# Shaping a nanobody against replication initiator protein A

The starting design is a 125-residue nanobody that lays its CDR loops across a largely hydrophobic face of replication initiator protein A from Enterobacterales. Every structure here is predicted, and each effect on binding is a computed judgement of the modelled interface, not a measurement.

Target, possibly a single domain: RESANWAFKTLYERSGSGGSFKKFCFFLRGIIKADDLPEYALCEEAGKDGPLLVMRHRNSSSEPLGGS

Starting nanobody: QVQLVESGGGVVQTGDSLMLSCTVSGHTSSVRVLGWFRQTPRKQREFVAAIIVVLDAAIYGNSVKGRFTVSRDNAKNMVYLRMNSLKPEDTAVYFCAVITEYVRTVRAPEQYNYWGQGTQVTVSS

Folding the sequences together gives this model.
Amino acid sequence: RESANWAFKTLYERSGSGGSFKKFCFFLRGIIKADDLPEYALCEEAGKDGPLLVMRHRNSSSEPLGGS
Amino acid sequence: QVQLVESGGGVVQTGDSLMLSCTVSGHTSSVRVLGWFRQTPRKQREFVAAIIVVLDAAIYGNSVKGRFTVSRDNAKNMVYLRMNSLKPEDTAVYFCAVITEYVRTVRAPEQYNYWGQGTQVTVSS
């Protein structure tokens, strides 16, 4: 099953770090809560160095695995 | 400050395809979200599609899923909206817009800081 994990901190740094990390996390969590990317199911998981974005590719199944 | 200019609008027939373009210029490194909205004569701006820059991933409005594709060419600072299987209800002024702040939602037009002037798309039945 195709998936990718990204630490929130890593994504923040890729975004150019032009605002507070706290505001970036609110931004990212809004996207995760909406969970309406056509190709990827999104969720947040706890990671060793802070929260992770988990992106699971929807194409391999007609319904995402795991909770809603 | 960011400037946006749309192009590619026109009059087409039901079932046709059309591609809109948006040139994004100015302080483009601050752009977090690249979105498309449309507005009909009945006044409400409707969310069409957006690209979440940090994820390089697209979100679509329910009425256009499966028919429209949003993409970008970062080297050219261009955003595209490919519209397939057009219907008369897709008739609207289409706006390119961007968010330069971290916001909680990307579907609400009030979250977008900069807007283009719009390009008319008319789909004849």
């Amino acid at each position: 099953r195709e998936s990718a994990n990204w630490a929130f901190k890593t994504l923040y740094e890729r975004s150019g770090s032009g605002g507070s990390f706290k505001k970036f996390c609110f931004f990212l969590r809004g996207i995760i809560k909406a969970d309406d990317l056509p190709e990827y199911a999104l969720c947040e998981e706890a990671g060793k160095d802070g929260p992770l974005l988990v992106m699971r590719h929807r194409n391999s199944s007609s319904e995402p695995l795991g909770g809603s | 400050q960011v400037q946006l200019v749309e192009s590619g609008g026109g009059v087409v027939q039901t079932g046709d395809s059309l591609m809109l373009s948006c040139t994004v210029s100015g302080h483009t490194s601050s752009v977090r979200v690249l979105g498309w909205f449309r507005q009909t004569p009945r006044k409400q701006r409707e969310f069409v599609a957006a690209i979440i820059v940090v994820l390089d991933a697209a979100i679509y409005g329910n009425s256009v899923k499966g028919r429209f594709t949003v993409s970008r060419d970062n080297a050219k600072n261009m955003v595209y909206l490919r519209m397939n299987s057009l219907k008369p209800e897709d008739t609207a002024v289409y706006f390119c817009a961007v968010i330069t702040e971290y916001v909680r939602t990307v579907r609400a037009p009030e979250q977008y800081n900069y807007w283009g002037q719009g390009t008319q798309v008319t789909v004849s039945s």

Numbering runs sequentially along each chain, with no antibody scheme. The nanobody's CDR2 covers the target's helical L11, F24, F27 and I31 and reaches its D36–L37 loop. CDR3 lies against target K23, F24, F26 and F27, while nanobody R107 forms a salt bridge with D36. Every mutation below is in the nanobody and is made on, and compared with, the best design so far.

## CDR3 and CDR2 around target F27

Problem. V106 in CDR3 only grazes target F27. What is the expected binding outcome of V106→T?

Solution. Probably diminished binding. The nanobody shifts, T106 brushes target I31 and D36, and nanobody Y102 loses K23, F24 and F27. Threonine has valine's shape, so its hydroxyl may be what unsettles this nonpolar spot.

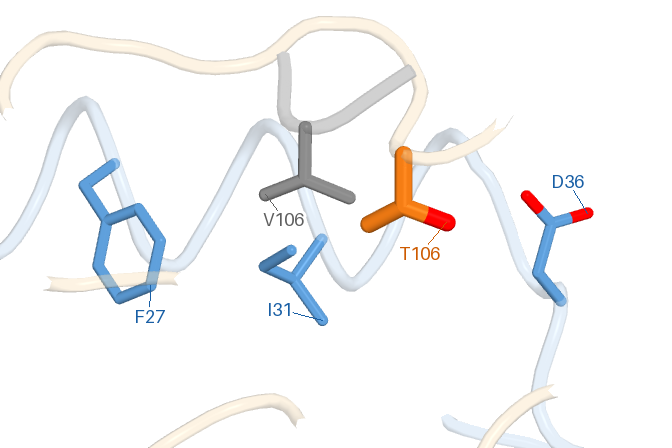
V106→T near target F27, I31 and D36, with the old side chain gray, the new one orange and target residues blue. In every panel, a dashed line is a polar contact in that particular model; the discussion ignores those that don't recur across predictions.

Problem. I59 in CDR2 rests against target D36 and L37. State whether I59→N is favourable or unfavourable for binding.

Solution. Strongly unfavourable, by prediction. No reliable binding arrangement emerges. A polar amide is probably a poor substitute for isoleucine against L37.

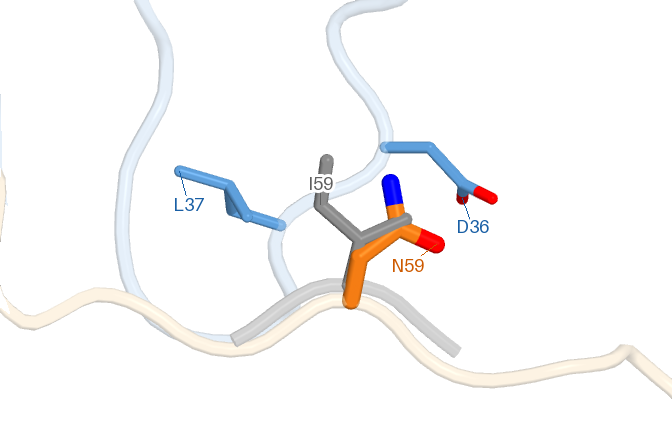
I59→N with target D36 and L37.

Problem. R32 in CDR1 skims target G18, G19 and F27. L55 in CDR2 meets L11, L28 and L53, and Y102 in CDR3 covers G19, K23, F24 and F27. Summarise the binding consequence of combining R32→K, L55→I and Y102→R.

Solution. Greatly reduced predicted binding, with no dependable placement. Swapping a ring for a positive charge near target K23 is a plausible cause, but the mutations cannot be separated.

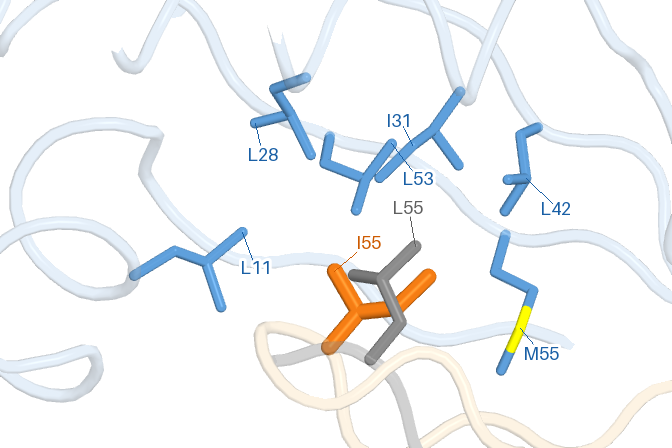
L55→I with target L11, L28, I31 and L53.

Problem. Y102 spreads its ring across target G19, K23, F24 and F27. How would Y102→M change the interaction?

Solution. It is predicted to weaken it. The nanobody moves, leaving M102 just brushing target F26. Nanobody R32 gains F27, but V33 loses it, L55 loses L11 and framework Y60 loses P38. A flexible hydrophobic chain apparently cannot stand in for a flat ring.

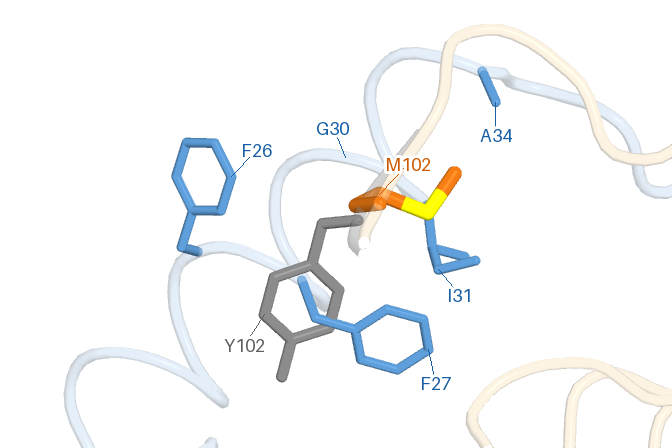
Y102→M with target F26, F27 and I31, the old binder laid onto the new pose.

Problem. V33 in CDR1 contacts target F27, V54 in CDR2 nestles against L11, S15 and F24, and V106 grazes F27. Tell me plainly whether V33→L, V54→L and V106→M together help or harm binding.

Solution. They are predicted to harm it badly, and the complex cannot be modelled with confidence. Each adds bulk around target F24 or F27, so crowding is possible, though no single mutation can be blamed.

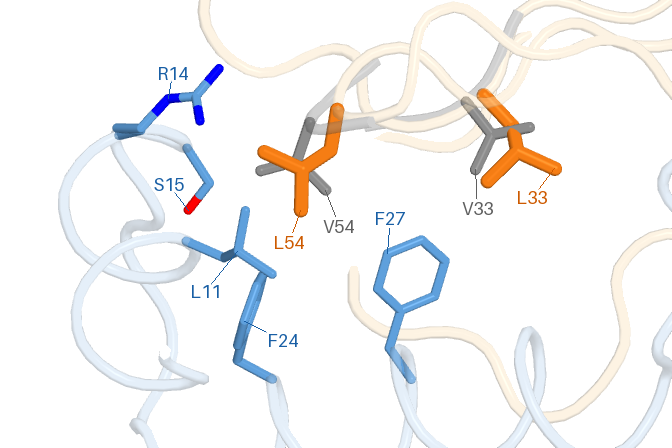
V54→L and V33→L with target L11, S15, F24 and F27.

Problem. Y102 again starts against target G19, K23, F24 and F27. What is the expected binding outcome of Y102→V?

Solution. Probably diminished binding. In a shifted arrangement, V102 meets target F26. Nanobody R32 gains F27, V103 gains I31 and T105 hydrogen-bonds to D36, while L55 loses L11 and Y60 loses P38. As with methionine, the missing ring seems to matter more than the new contacts.

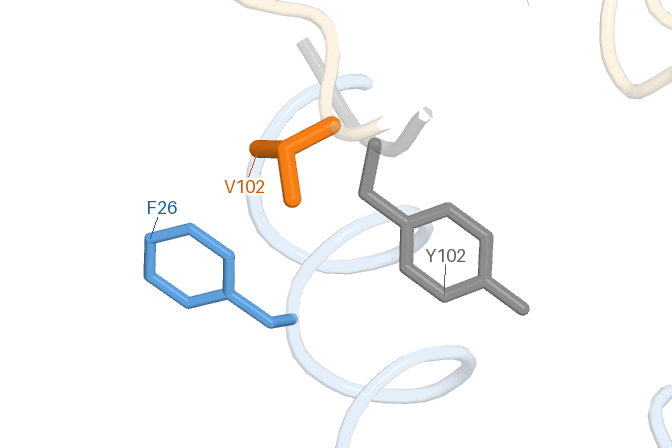
Y102→V with target F26, the old binder laid onto the new pose.

## CDR2 from target L11 to L37

Problem. A57 in CDR2 sets its methyl group against target L37. State whether A57→G is favourable or unfavourable.

Solution. Neither; the prediction looks about neutral, and alanine stays. G57 retains only a faint contact with L37, and nanobody L55 loses target L11. The methyl appears to contribute little.

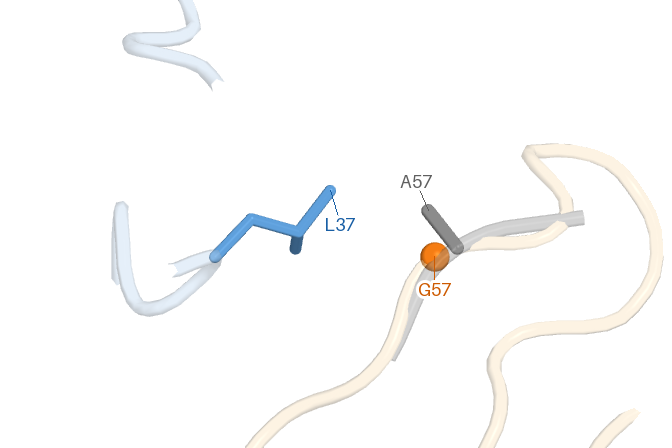
A57→G with target L37.

Problem. V54 contacts target L11, S15 and F24, L55 contacts L11, L28 and L53, and Y102 covers G19, K23, F24 and F27. Summarise the binding consequence of V54→S, L55→Y and Y102→R together.

Solution. Much reduced predicted binding, with no trustworthy docking. All add polarity to a hydrophobic surface. Y102→R also appears in an earlier poor combination, which makes it suspect without isolating it.

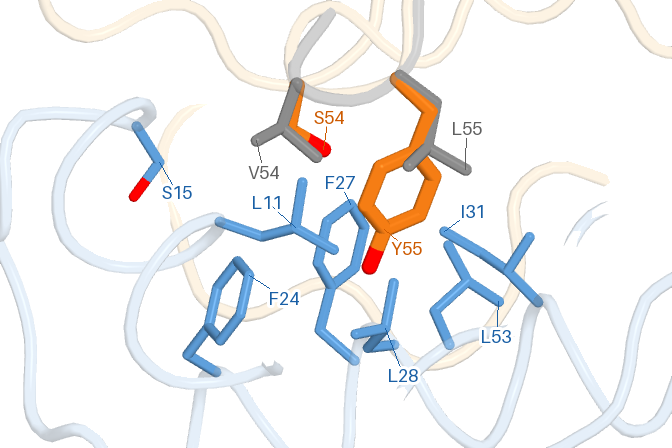
L55→Y and V54→S with target L11, S15, F24, L28 and L53, the variant laid onto the earlier design's pose.

Problem. I59 lies along target D36 and L37. How would I59→S change the interaction?

Solution. It would be expected to weaken it. S59 hydrogen-bonds to D36 but gives up L37. An exposed hydrogen bond competes with water and probably cannot repay the lost hydrophobic contact.

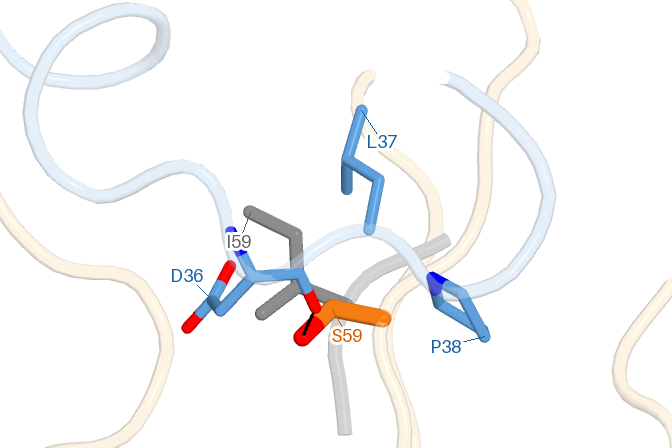
I59→S with target D36, L37 and P38.

## The target's G18 and D36 loops

Problem. V31 in CDR1 and T100 in CDR3 make no lasting target contact, while Y102 covers G19, K23, F24 and F27. Tell me plainly whether V31→I, T100→V and Y102→W together help or harm.

Solution. They help, by prediction, and all are carried forward. W102 keeps target K23, F24 and F27, trades G19 for S15 and hydrogen-bonds to the G18 backbone. Its broad ring and NH donor offer a likely explanation. I31 and V100 of the nanobody still lack steady contacts, but could affect loop shape, so the credit belongs to the set.

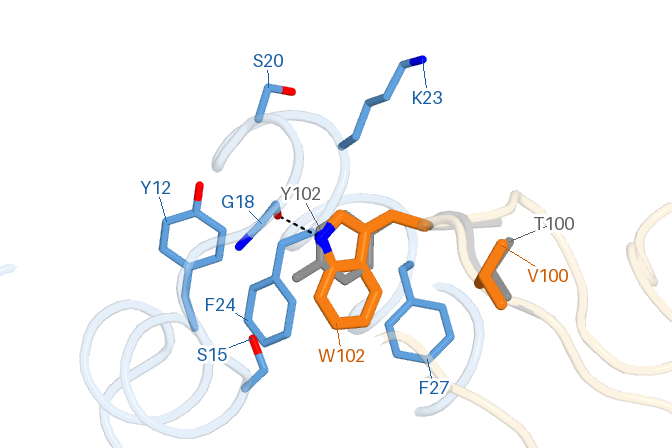
Y102→W and T100→V with target S15, G18, K23, F24 and F27.

Problem. A57 still touches target L37. What is the expected binding outcome of A57→S?

Solution. Probably improved binding, and serine is kept. S57 meets L37 just as alanine does, so the contacts do not explain the gain.

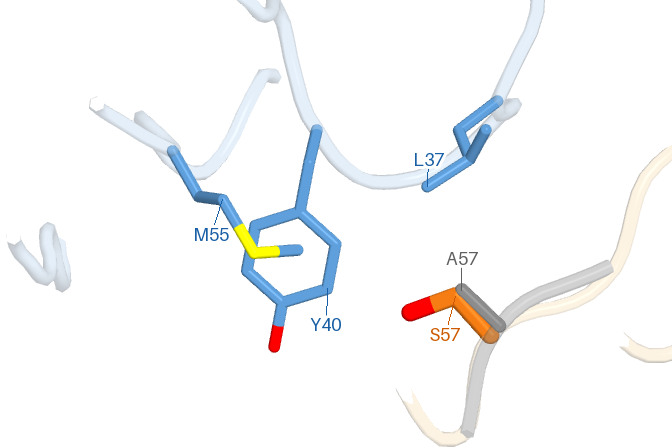
A57→S with target L37, Y40 and M55.

Problem. I59 remains against target D36 and L37. State whether I59→F is favourable or unfavourable.

Solution. The prediction is strongly unfavourable, although F59 keeps both contacts and adds target I31. Taken with asparagine and serine, this suggests the site needs isoleucine's size and shape as well as its nonpolar character.

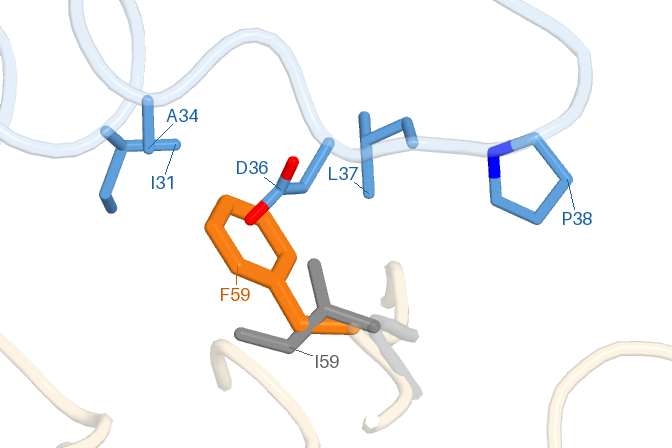
I59→F with target I31, D36, L37 and P38.

## The target's helical face

Problem. L55 contacts target L11, L28 and L53. In CDR3, R104 leans on F26 and R107 pairs with D36. Summarise the binding consequence of L55→F, R104→S and R107→V together.

Solution. Sharply reduced predicted binding, and the nanobody's position becomes uncertain. The candidate enlarges a hydrophobic contact, shortens the side chain by F26 and removes the salt bridge. Any of these could contribute.

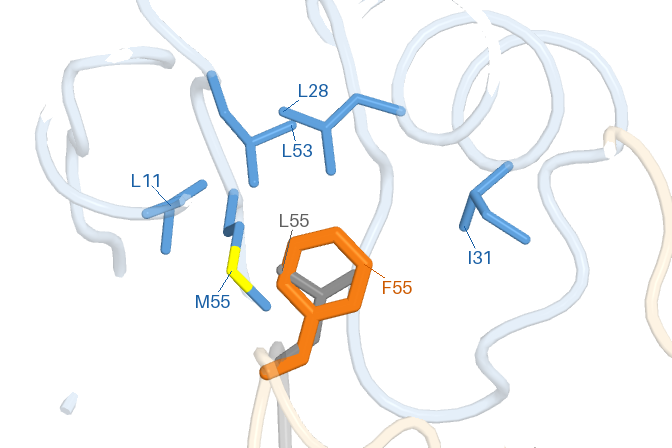
L55→F with target L11, L28, I31 and L53.

Problem. R104 touches only target F26. How would R104→Y change the interaction?

Solution. It is predicted to strengthen it, and tyrosine is carried forward. Y104 covers target F26, R29 and G30, though nanobody L55 loses L28. Glycine probably leaves room for a ring to lie along the helix, and removing a positive charge near R29 and K33 may help too.

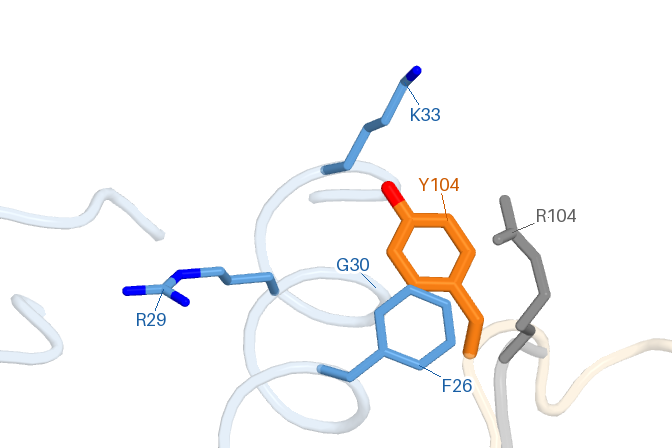
R104→Y with target F26, R29, G30 and K33.

Problem. W102 contacts target S15, K23, F24 and F27 and hydrogen-bonds to the G18 backbone. Tell me plainly whether W102→D helps or harms.

Solution. It harms predicted binding severely. D102 retains only K23, and nanobody Y104 loses R29. A nearby opposite charge seems unable to replace an aromatic surface against the phenylalanines.

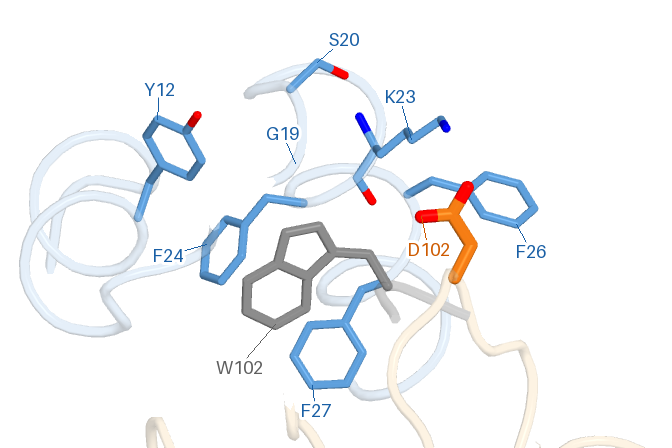
W102→D with target K23, F24 and F27.

Problem. V103 in CDR3 now makes only slight contact with target F27. What is the expected binding outcome of V103→Y?

Solution. Probably much diminished binding, with no convincing model of the complex. A light contact need not mean spare room, and tyrosine may crowd the helix or distort CDR3.

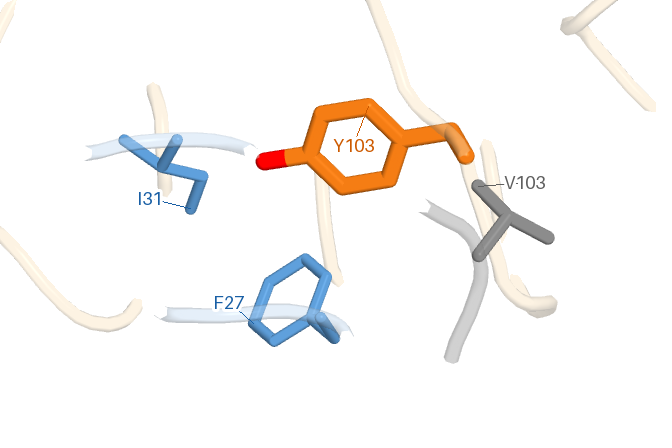
V103→Y with target F27 and I31.

Problem. V54 fits against target L11, S15 and F24. State whether V54→F is favourable or unfavourable.

Solution. Strongly unfavourable in the prediction. F54 adds target F27 and L28, and nanobody V103 and V106 settle against F27. However, L55 loses L53, and Y104 loses R29 and G30. The ring may act as a wedge that displaces other contacts.

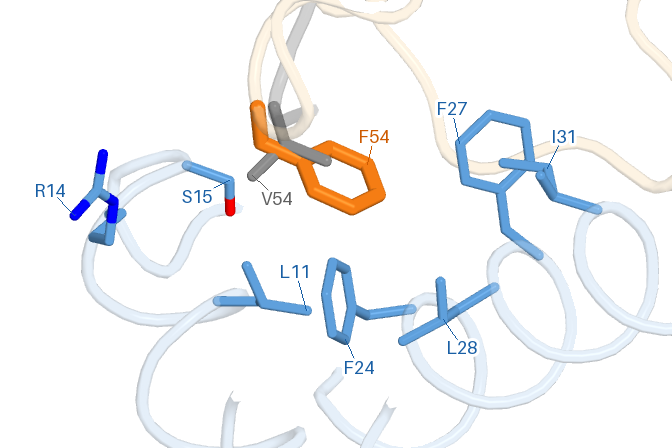
V54→F with target L11, S15, F24, F27 and L28.

## What this target wants

The best design carries V31→I, A57→S, T100→V, Y102→W and R104→Y. Its interface is confidently modelled, and its predicted binding is far better than the starting design's.

Final nanobody: QVQLVESGGGVVQTGDSLMLSCTVSGHTSSIRVLGWFRQTPRKQREFVAAIIVVLDSAIYGNSVKGRFTVSRDNAKNMVYLRMNSLKPEDTAVYFCAVIVEWVYTVRAPEQYNYWGQGTQVTVSS

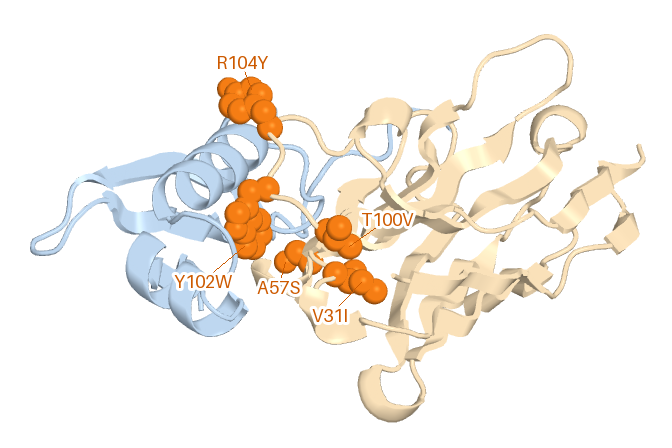
The final complex, with the target pale blue, the nanobody pale orange and side chains that differ from the start as orange spheres.

The predictions favour aromatic rings at two CDR3 positions: tryptophan at 102, against target F24 and F27 and hydrogen-bonded to G18, and tyrosine at 104, along F26, R29 and G30. Elsewhere they favour compact aliphatic side chains, with V54 by target L11 and F24, I59 against L37, and valines at 103 and 106. Position 57 does best with serine among the small residues tried.

Nanobody V33, I52, L55 and Y60 and the R107 salt bridge to target D36 complete the interface, though none is tested alone.

The predictions argue against losing the ring at 102, placing polar residues at 59 or 106, and forcing rings into 54, 59 or 103. Added contacts appear to pay only when the side chain fits the space available.